Swapping side chains on a minibinder against a Dyadobacter LytTr domain

The surface this binder covers on its target, a LytTr DNA-binding domain-containing protein from Dyadobacter, is a patch of strands bearing valine and leucine side chains, bordered by largely polar loops and a helix near the C-terminus. The minibinder has 86 residues and meets this patch with helices and a connecting loop. Every structure and outcome here is computed, and none comes from a bench measurement.

Target sequence: MTTTINHTFPSAVRRTRKKRRNVITVHMATRVFYLEAHEITHMRGEGNYTYVHTTLGKKYLISKTMKTLQKILDAGYLRIHKSFMINPDHVVSRLACGKVLMSCGAQILIARRRIRETDQNLTTEYLGAG

Starting binder: MMSREEAREFLKRVAGMSPREAFRAKRRELEKVAGRRIGPLEPYDPHSARLARYLRRQARRNPDAAVEVALRMLEAFRRAVEELEQ

The two are predicted to dock like this:
């Protein structure tokens, strides 16, 4: 087999395409289940814990920081406030009042100093690598 | 409120569109559901382009889940419009 199966050449595929780590484990009192990165709309940090919000409007408390979860999920989440990271794939609209509307219904304020960066990142047509 | 069938048809249309087209279609569909024009969220609200691409991928992989997300998204948008313009 001498085809391009040894795809060592396409650096973009290897480095910038899709995230590899994209699942976290949620431990509940009676069960364990997984959340994939695409199912998460946003996260709210609270001390050493994070509330993870899903596309179906559920909220889970996880004993990891937002920074740690961002590394595990590797999904191009954006920090728009000291206490919030969002999944830009789930932004419905940037509201005139300075909030982002998420597909789950949450409205999250963009910190003043992050407005320009956030708007730039949200308007970039492709953010697949993150 | 948009019905499940209407959401499914919307997803089929969006799946065949560019991100810009999908954003405009989404806005128009939401204006019909809300029964009013949607204010200063335009003239450039490209933020939903990624959500349209996400819904296209999900519609292919897990259609029922995609419908649920679309319904929540449309309801979220409708409520936000009501809050901003009422």
């Amino acid at each position: 087999m001498t085809t391009t199966i040894n795809h060592t050449f396409p650096s973009a595929v290897r480095r910038t395409r899709k995230k590899r780590r994209n699942v976290i484990t949620v431990h509940m009192a009676t069960r364990v289940f997984y959340l994939e990165a695409h199912e998460i709309t946003h996260m709210r940090g609270e001390g050493n814990y994070t509330y993870v919000h899903t596309t179906l409007g559920k909220k889970y408390l996880i004993s990891k920081t937002m920074k740690t979860l961002q590394k595990i999920l590797d999904a191009g989440y954006l920090r728009i406030h000291k206490s919030f990271m969002i999944n830009p794939d789930h932004v419905v609209s940037r509201l005139a009042c300075g909030k982002v509307l998420m597909s789950c219904g949450a409205q999250i304020l963009i910190a003043r100093r992050r407005i320009r960066e956030t708007d730039q990142n949200l308007t970039t047509e492709y953010l697949g690598a993150g | 409120m948009m019905s499940r069938e209407e959401a499914r048809e919307f997803l089929k249309r969006v799946a065949g569109m560019s991100p810009r087209e999908a954003f405009r279609a989404k806005r128009r569909e939401l204006e019909k559901v809300a029964g009013r024009r949607i204010g200063p969220l335009e003239p450039y609200d490209p933020h939903s382009a990624r959500l349209a691409r996400y819904l296209r991928r999900q519609a292919r992989r897990n259609p029922d889940a995609a419908v649920e997300v679309a319904l929540r998204m449309l309801e979220a948008f409708r409520r936000a419009v009501e809050e901003l313009e009422q």

At the start, binder Leu51, Met73 and Phe77 gather around target Val92. Binder Arg50 and Tyr54, in helix 3, lie along the target's Pro88–His90 loop. All swaps are in the binder, and each design is made from the running best and compared with it.

1. Met73→Ala is predicted to be beneficial. The methionine, in helix 4, rests against target Val92 while its backbone hydrogen-bonds to that of target Ser103. Alanine gives up the valine, keeps the bond and fits against the serine, and binder Ala76 now reaches target Leu101. A smaller side chain probably lets the helix settle closer. This becomes the running best.

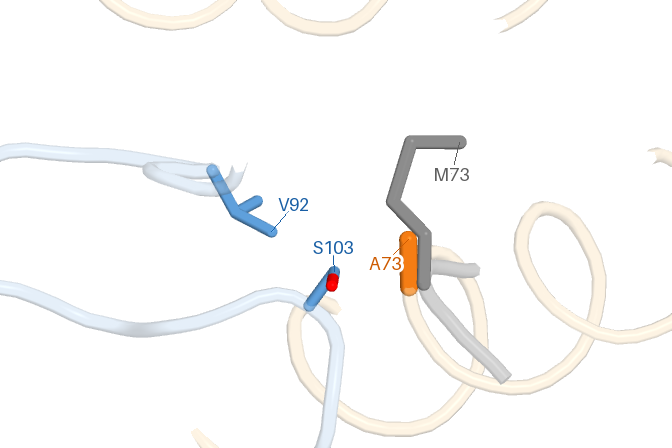
Met73→Ala beside target Val92 and Ser103, with the old side chain gray, the new one orange and target residues blue. Dashes in these pictures mark polar contacts in a single prediction; the description keeps to bonds found in a majority of the models.

2. Tyr54→Asn + Phe77→Ile brings a large predicted loss. The tyrosine hydrogen-bonds to target His38 and lies against both it and His90, while the phenylalanine, in helix 4, covers target Val92. With both rings gone, the binder cannot be placed reliably. The smaller replacements may fall short of those partners, though their effects cannot be separated.

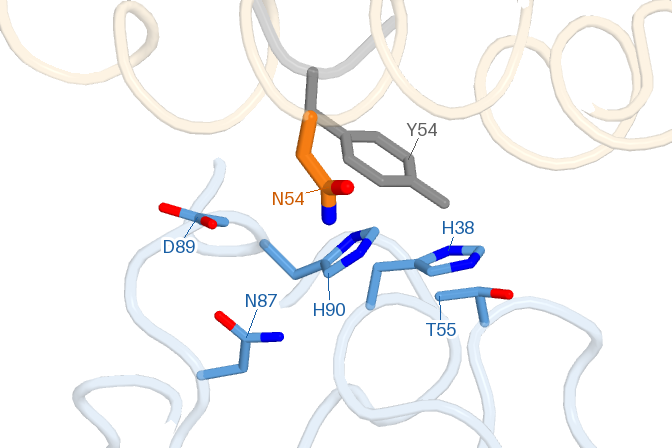
Tyr54→Asn with target His38, Asp89 and His90.

3. With Asp45→Asn + Ala65→Leu, computed binding goes up. In the loop, Asp45 hydrogen-bonds to target Ser93, whereas asparagine only grazes Ser93 and Arg94. In helix 4, leucine reaches target Leu56 where alanine has no steady partner. Binder Leu30 also meets target Val92, and binder Arg50 forms a salt bridge with target Asp89, although binder His47 loses its contacts. The new leucine pairing plausibly buries nonpolar surface, but either swap could be responsible. Both carry forward.

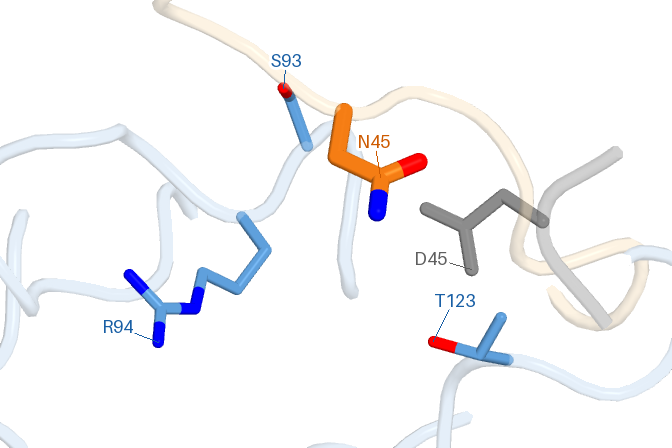
Asp45→Asn near target Ser93, Arg94 and Thr123, with the old binder laid onto the new pose.

4. Glu42→Asp + Leu51→Arg is predicted to bind much worse. Loop position 42 has no lasting target contact in either form. Leu51 touches target Asp89 and Val92; arginine stays by Asp89 and hydrogen-bonds to target His90 but leaves the valine. Binder Tyr54 also loses its bond to the backbone of target His38. A long, charged side chain may be hard to accommodate beside this nonpolar spot.

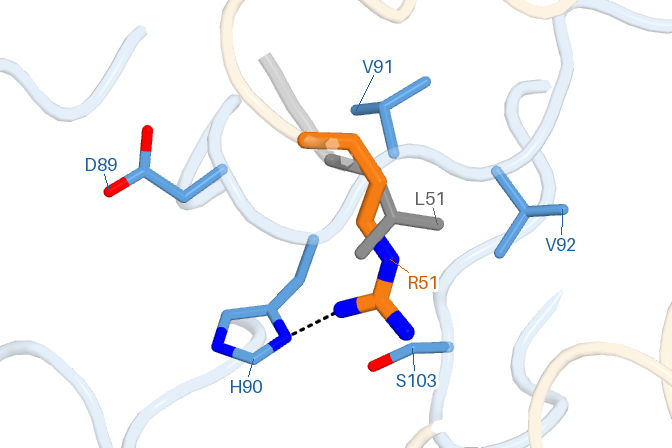
Leu51→Arg among target Asp89, His90 and Val92.

5. Predicted affinity decreases with Phe23→Ser + Arg50→Met. Position 23, in helix 2, has no steady partner before or after. Methionine at 50 stays against target Pro88 and touches Glu125, but it cannot replace arginine's salt bridge to target Asp89. Removing a positive charge between acidic residues is a likely cost, although the serine may contribute.

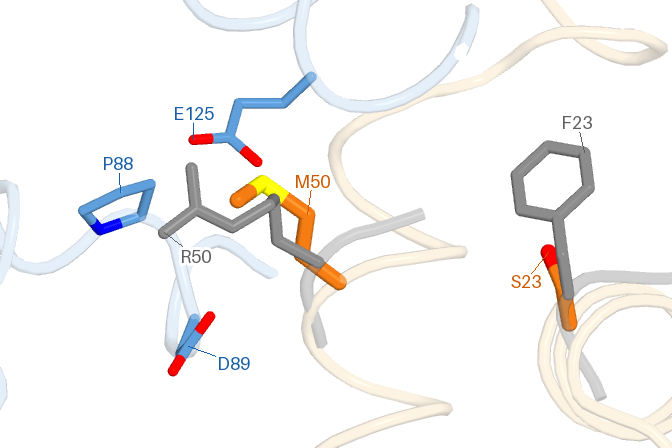
Arg50→Met and Phe23→Ser with target Pro88, Asp89 and Glu125.

6. Asn45→Arg + His47→Phe is predicted to be deleterious. Both loop positions go from little target contact to more: Arg45 lies along target Arg94 and bonds through its backbone to target Ser93, and Phe47 reaches target Val92. Binder Leu30, meanwhile, loses that valine. This exchange, or the closeness of like charges, may offset the added contacts.

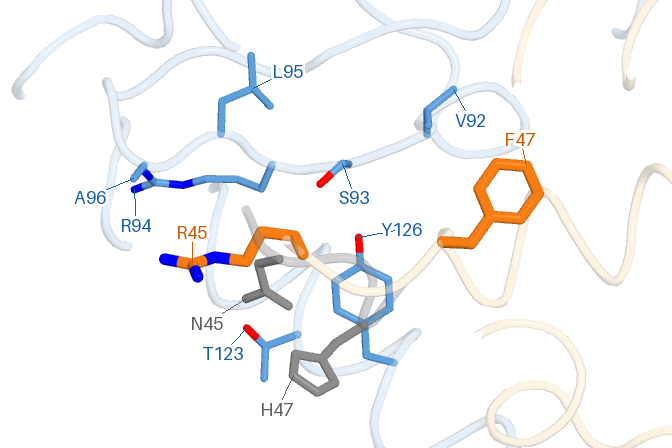
Asn45→Arg and His47→Phe with target Val92, Ser93 and Arg94.

7. For Tyr44→Met + Ser48→Met, computed binding goes down. The loop tyrosine skims target Ser93 through Ala96, and methionine finds no steady hold there. Position 48, in helix 3, moves from target Leu122 to Val92. Binder Pro46 and His47 gain contacts, but binder Leu30 comes off the valine and binder Arg50 loses its salt bridge to target Asp89, which suggests an unfavorable shift in the fit.

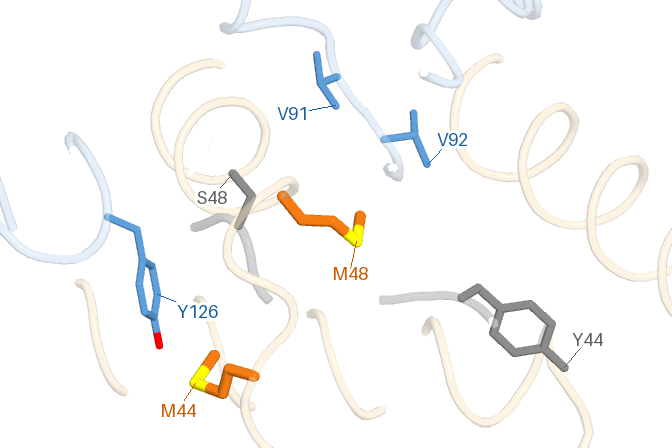
Tyr44→Met and Ser48→Met near target Val91, Val92 and Tyr126, with the old binder overlaid on the new pose.

8. Leu51→Gln is predicted to be neutral. Glutamine keeps leucine's contact with target Asp89 and drops the one with target Val92. That valine contact therefore seems dispensable, so its loss alone is unlikely to explain design 4. The running best keeps leucine.

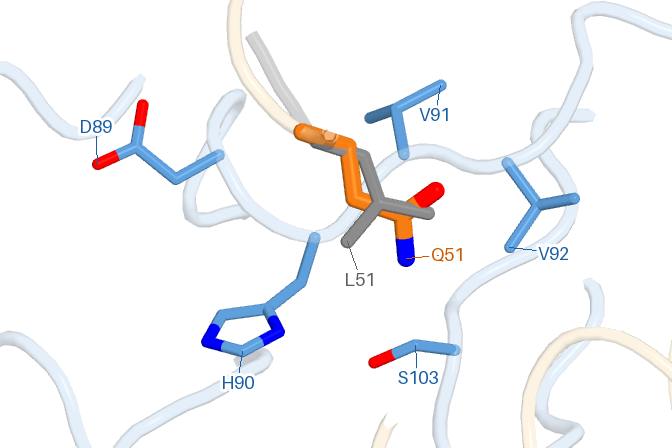
Leu51→Gln among target Asp89, His90 and Val92.

9. Lys26→Thr + Tyr44→Leu gives a predicted gain. Lys26, in helix 2, only brushes target Val92, and threonine has no steady contact. Leucine at 44 keeps just a faint touch on target Ser93. Elsewhere, binder His47 regains target Arg94 and Leu122, while binder Ala80 eases off target Leu101. The swapped residues' own contacts do not explain the result; the loop may simply sit better. Both swaps join the running best.

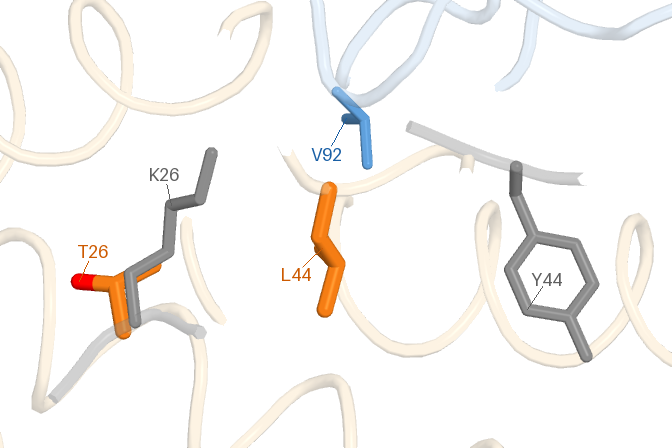
Tyr44→Leu and Lys26→Thr with target Val92, the old binder superimposed on the new pose.

10. Leu51→Asp + Leu65→Asn is predicted to be strongly deleterious. These leucines cover target Val92 and Leu56, respectively, and without them no dependable binding arrangement emerges. Since glutamine is tolerated at 51, the likelier problems are a negative charge near target Asp89, the loss of the nonpolar contact at 65, or both.

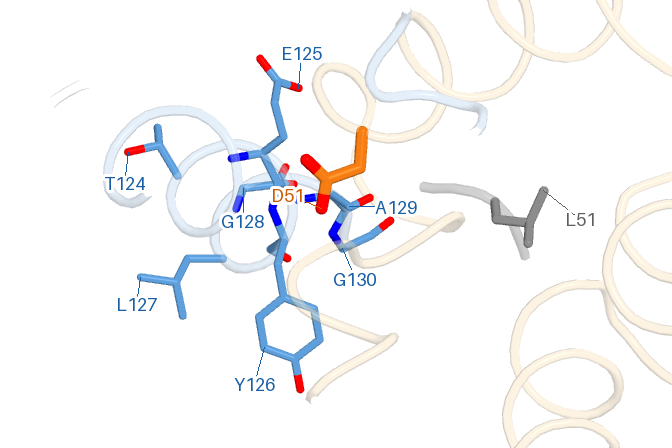
Leu51→Asp, with the variant laid onto the earlier design's pose and target Thr124 through Gly130 drawn.

11. Phe23→Tyr alone is predicted to bind worse. In the running best, Phe23 now leans against target Tyr126. Tyrosine loses that contact, and binder Arg50 loses its salt bridge to target Asp89. The only chemical difference is a hydroxyl, which may need more room or more water than this ring pairing allows.

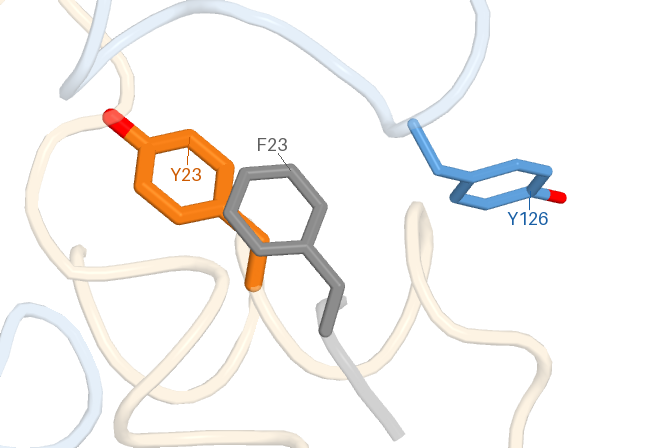
Phe23→Tyr with target Tyr126.

12. Computed binding drops steeply with Tyr54→Lys + Ala80→Trp. Tyr54 hydrogen-bonds to the side chain and backbone of target His38 and nestles against target Asp89 and His90. Ala80, in helix 4, lightly touches target Leu95, Leu101 and Gln107. The variant's placement is too uncertain to read contacts from. A flexible lysine probably substitutes poorly for the ring, and tryptophan may crowd the strands.

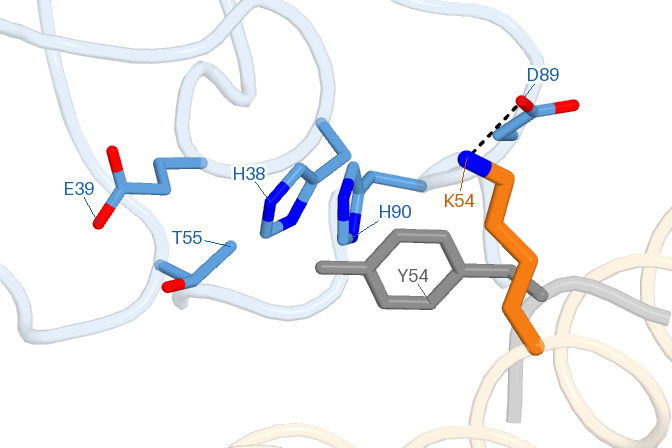
Tyr54→Lys with target His38, Glu39, Asp89 and His90.

13. Asn45→Trp + Val69→His comes out as a predicted loss. Position 45 trades a glancing contact with target Tyr126 for a backbone hydrogen bond to target Ser93. In helix 4, histidine keeps valine's contact with target Thr55 and adds a hydrogen bond, while binder Glu68 loses target Leu56. The contacts offer no clear explanation, though new hydrogen bonds need not repay the cost of displacing water.

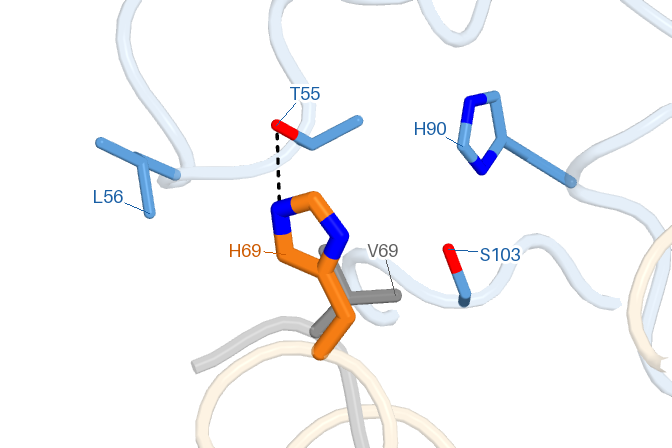
Val69→His near target Thr55 and Leu56.

14. Glu83→Met lowers predicted affinity. The glutamate, near the end of helix 4, hydrogen-bonds to target Gln107, which methionine merely grazes. Binder Phe23 also slips off target Tyr126. This edge of the site appears to prefer a good hydrogen-bond acceptor to a nonpolar chain.

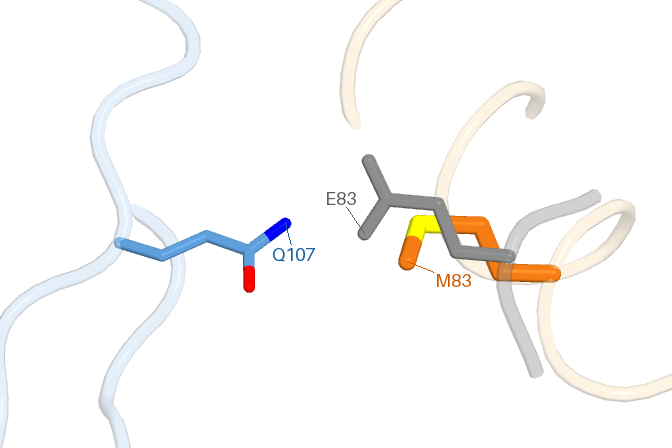
Glu83→Met opposite target Gln107.

15. Phe77→Trp causes a large decrease in predicted affinity. Tryptophan still contacts target Val92 and extends to Ser93, but binder Arg50 loses its salt bridge to target Asp89. The larger ring plausibly pushes the binder out of its preferred position, even though it touches more of the target.

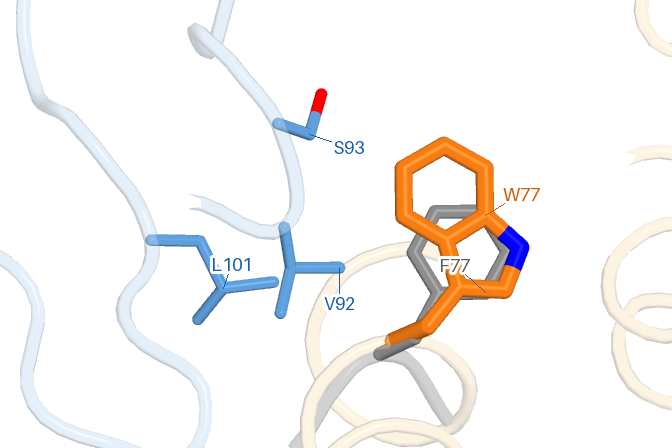
Phe77→Trp with target Val92, Ser93 and Leu101.

16. Phe23→Gln + Tyr54→Gly is predicted to be deleterious. Glutamine loses the ring contact with target Tyr126. Glycine gives up target His38 and His90 and scarcely reaches Asp89. Neighbors step in, however: binder Arg53 forms a salt bridge with target Asp89, and binder Gln58 bonds to the backbone of target His38. That may be why the loss is milder than in the other Tyr54 designs, though their accompanying swaps also differ.

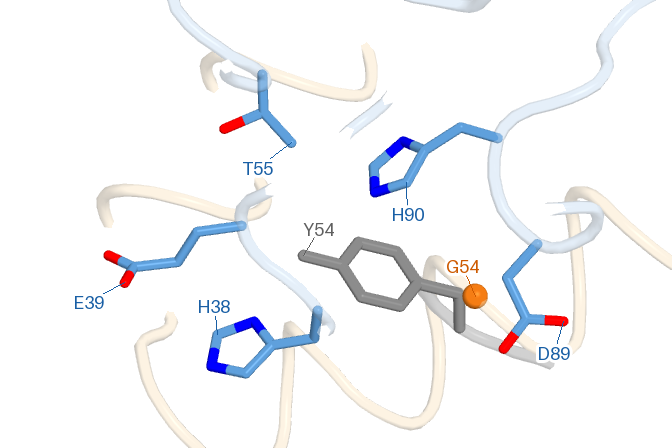
Tyr54→Gly with target His38, Asp89 and His90.

The best overall is design 9, which carries Lys26→Thr + Tyr44→Leu + Asp45→Asn + Ala65→Leu + Met73→Ala. It is predicted to bind far better than the start, and its interface is modelled with confidence.

Final binder: MMSREEAREFLKRVAGMSPREAFRATRRELEKVAGRRIGPLEPLNPHSARLARYLRRQARRNPDLAVEVALRALEAFRRAVEELEQ

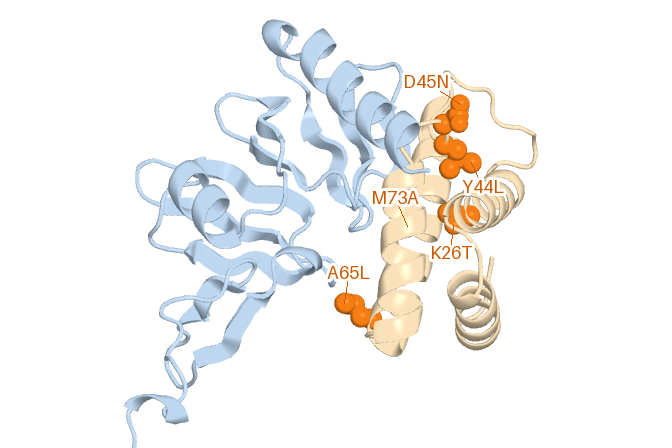
The whole final complex, with the target pale blue, the binder pale orange and side chains that differ from the start as orange spheres.

The predictions favor a close nonpolar fit over the target's strands, with binder Phe77 on target Val92 and a small alanine at binder position 73 beside target Ser103. Binder position 51 accepts leucine or uncharged glutamine. Around the rim, they favor phenylalanine at binder 23 against target Tyr126 and glutamate at binder 83 bonding to target Gln107. They also support binder Tyr54 at target His38 and His90, binder Arg50 between target Asp89 and Glu125, and binder Leu65 on target Leu56, although these positions are only tested in paired swaps.

On the binder, the predictions argue against tryptophan at 77, a ring hydroxyl at 23 and methionine at 83. Less directly, they disfavor a charge of either sign at 51 and bulkier residues at 45, 47 and 48, where added contacts come with weaker computed binding.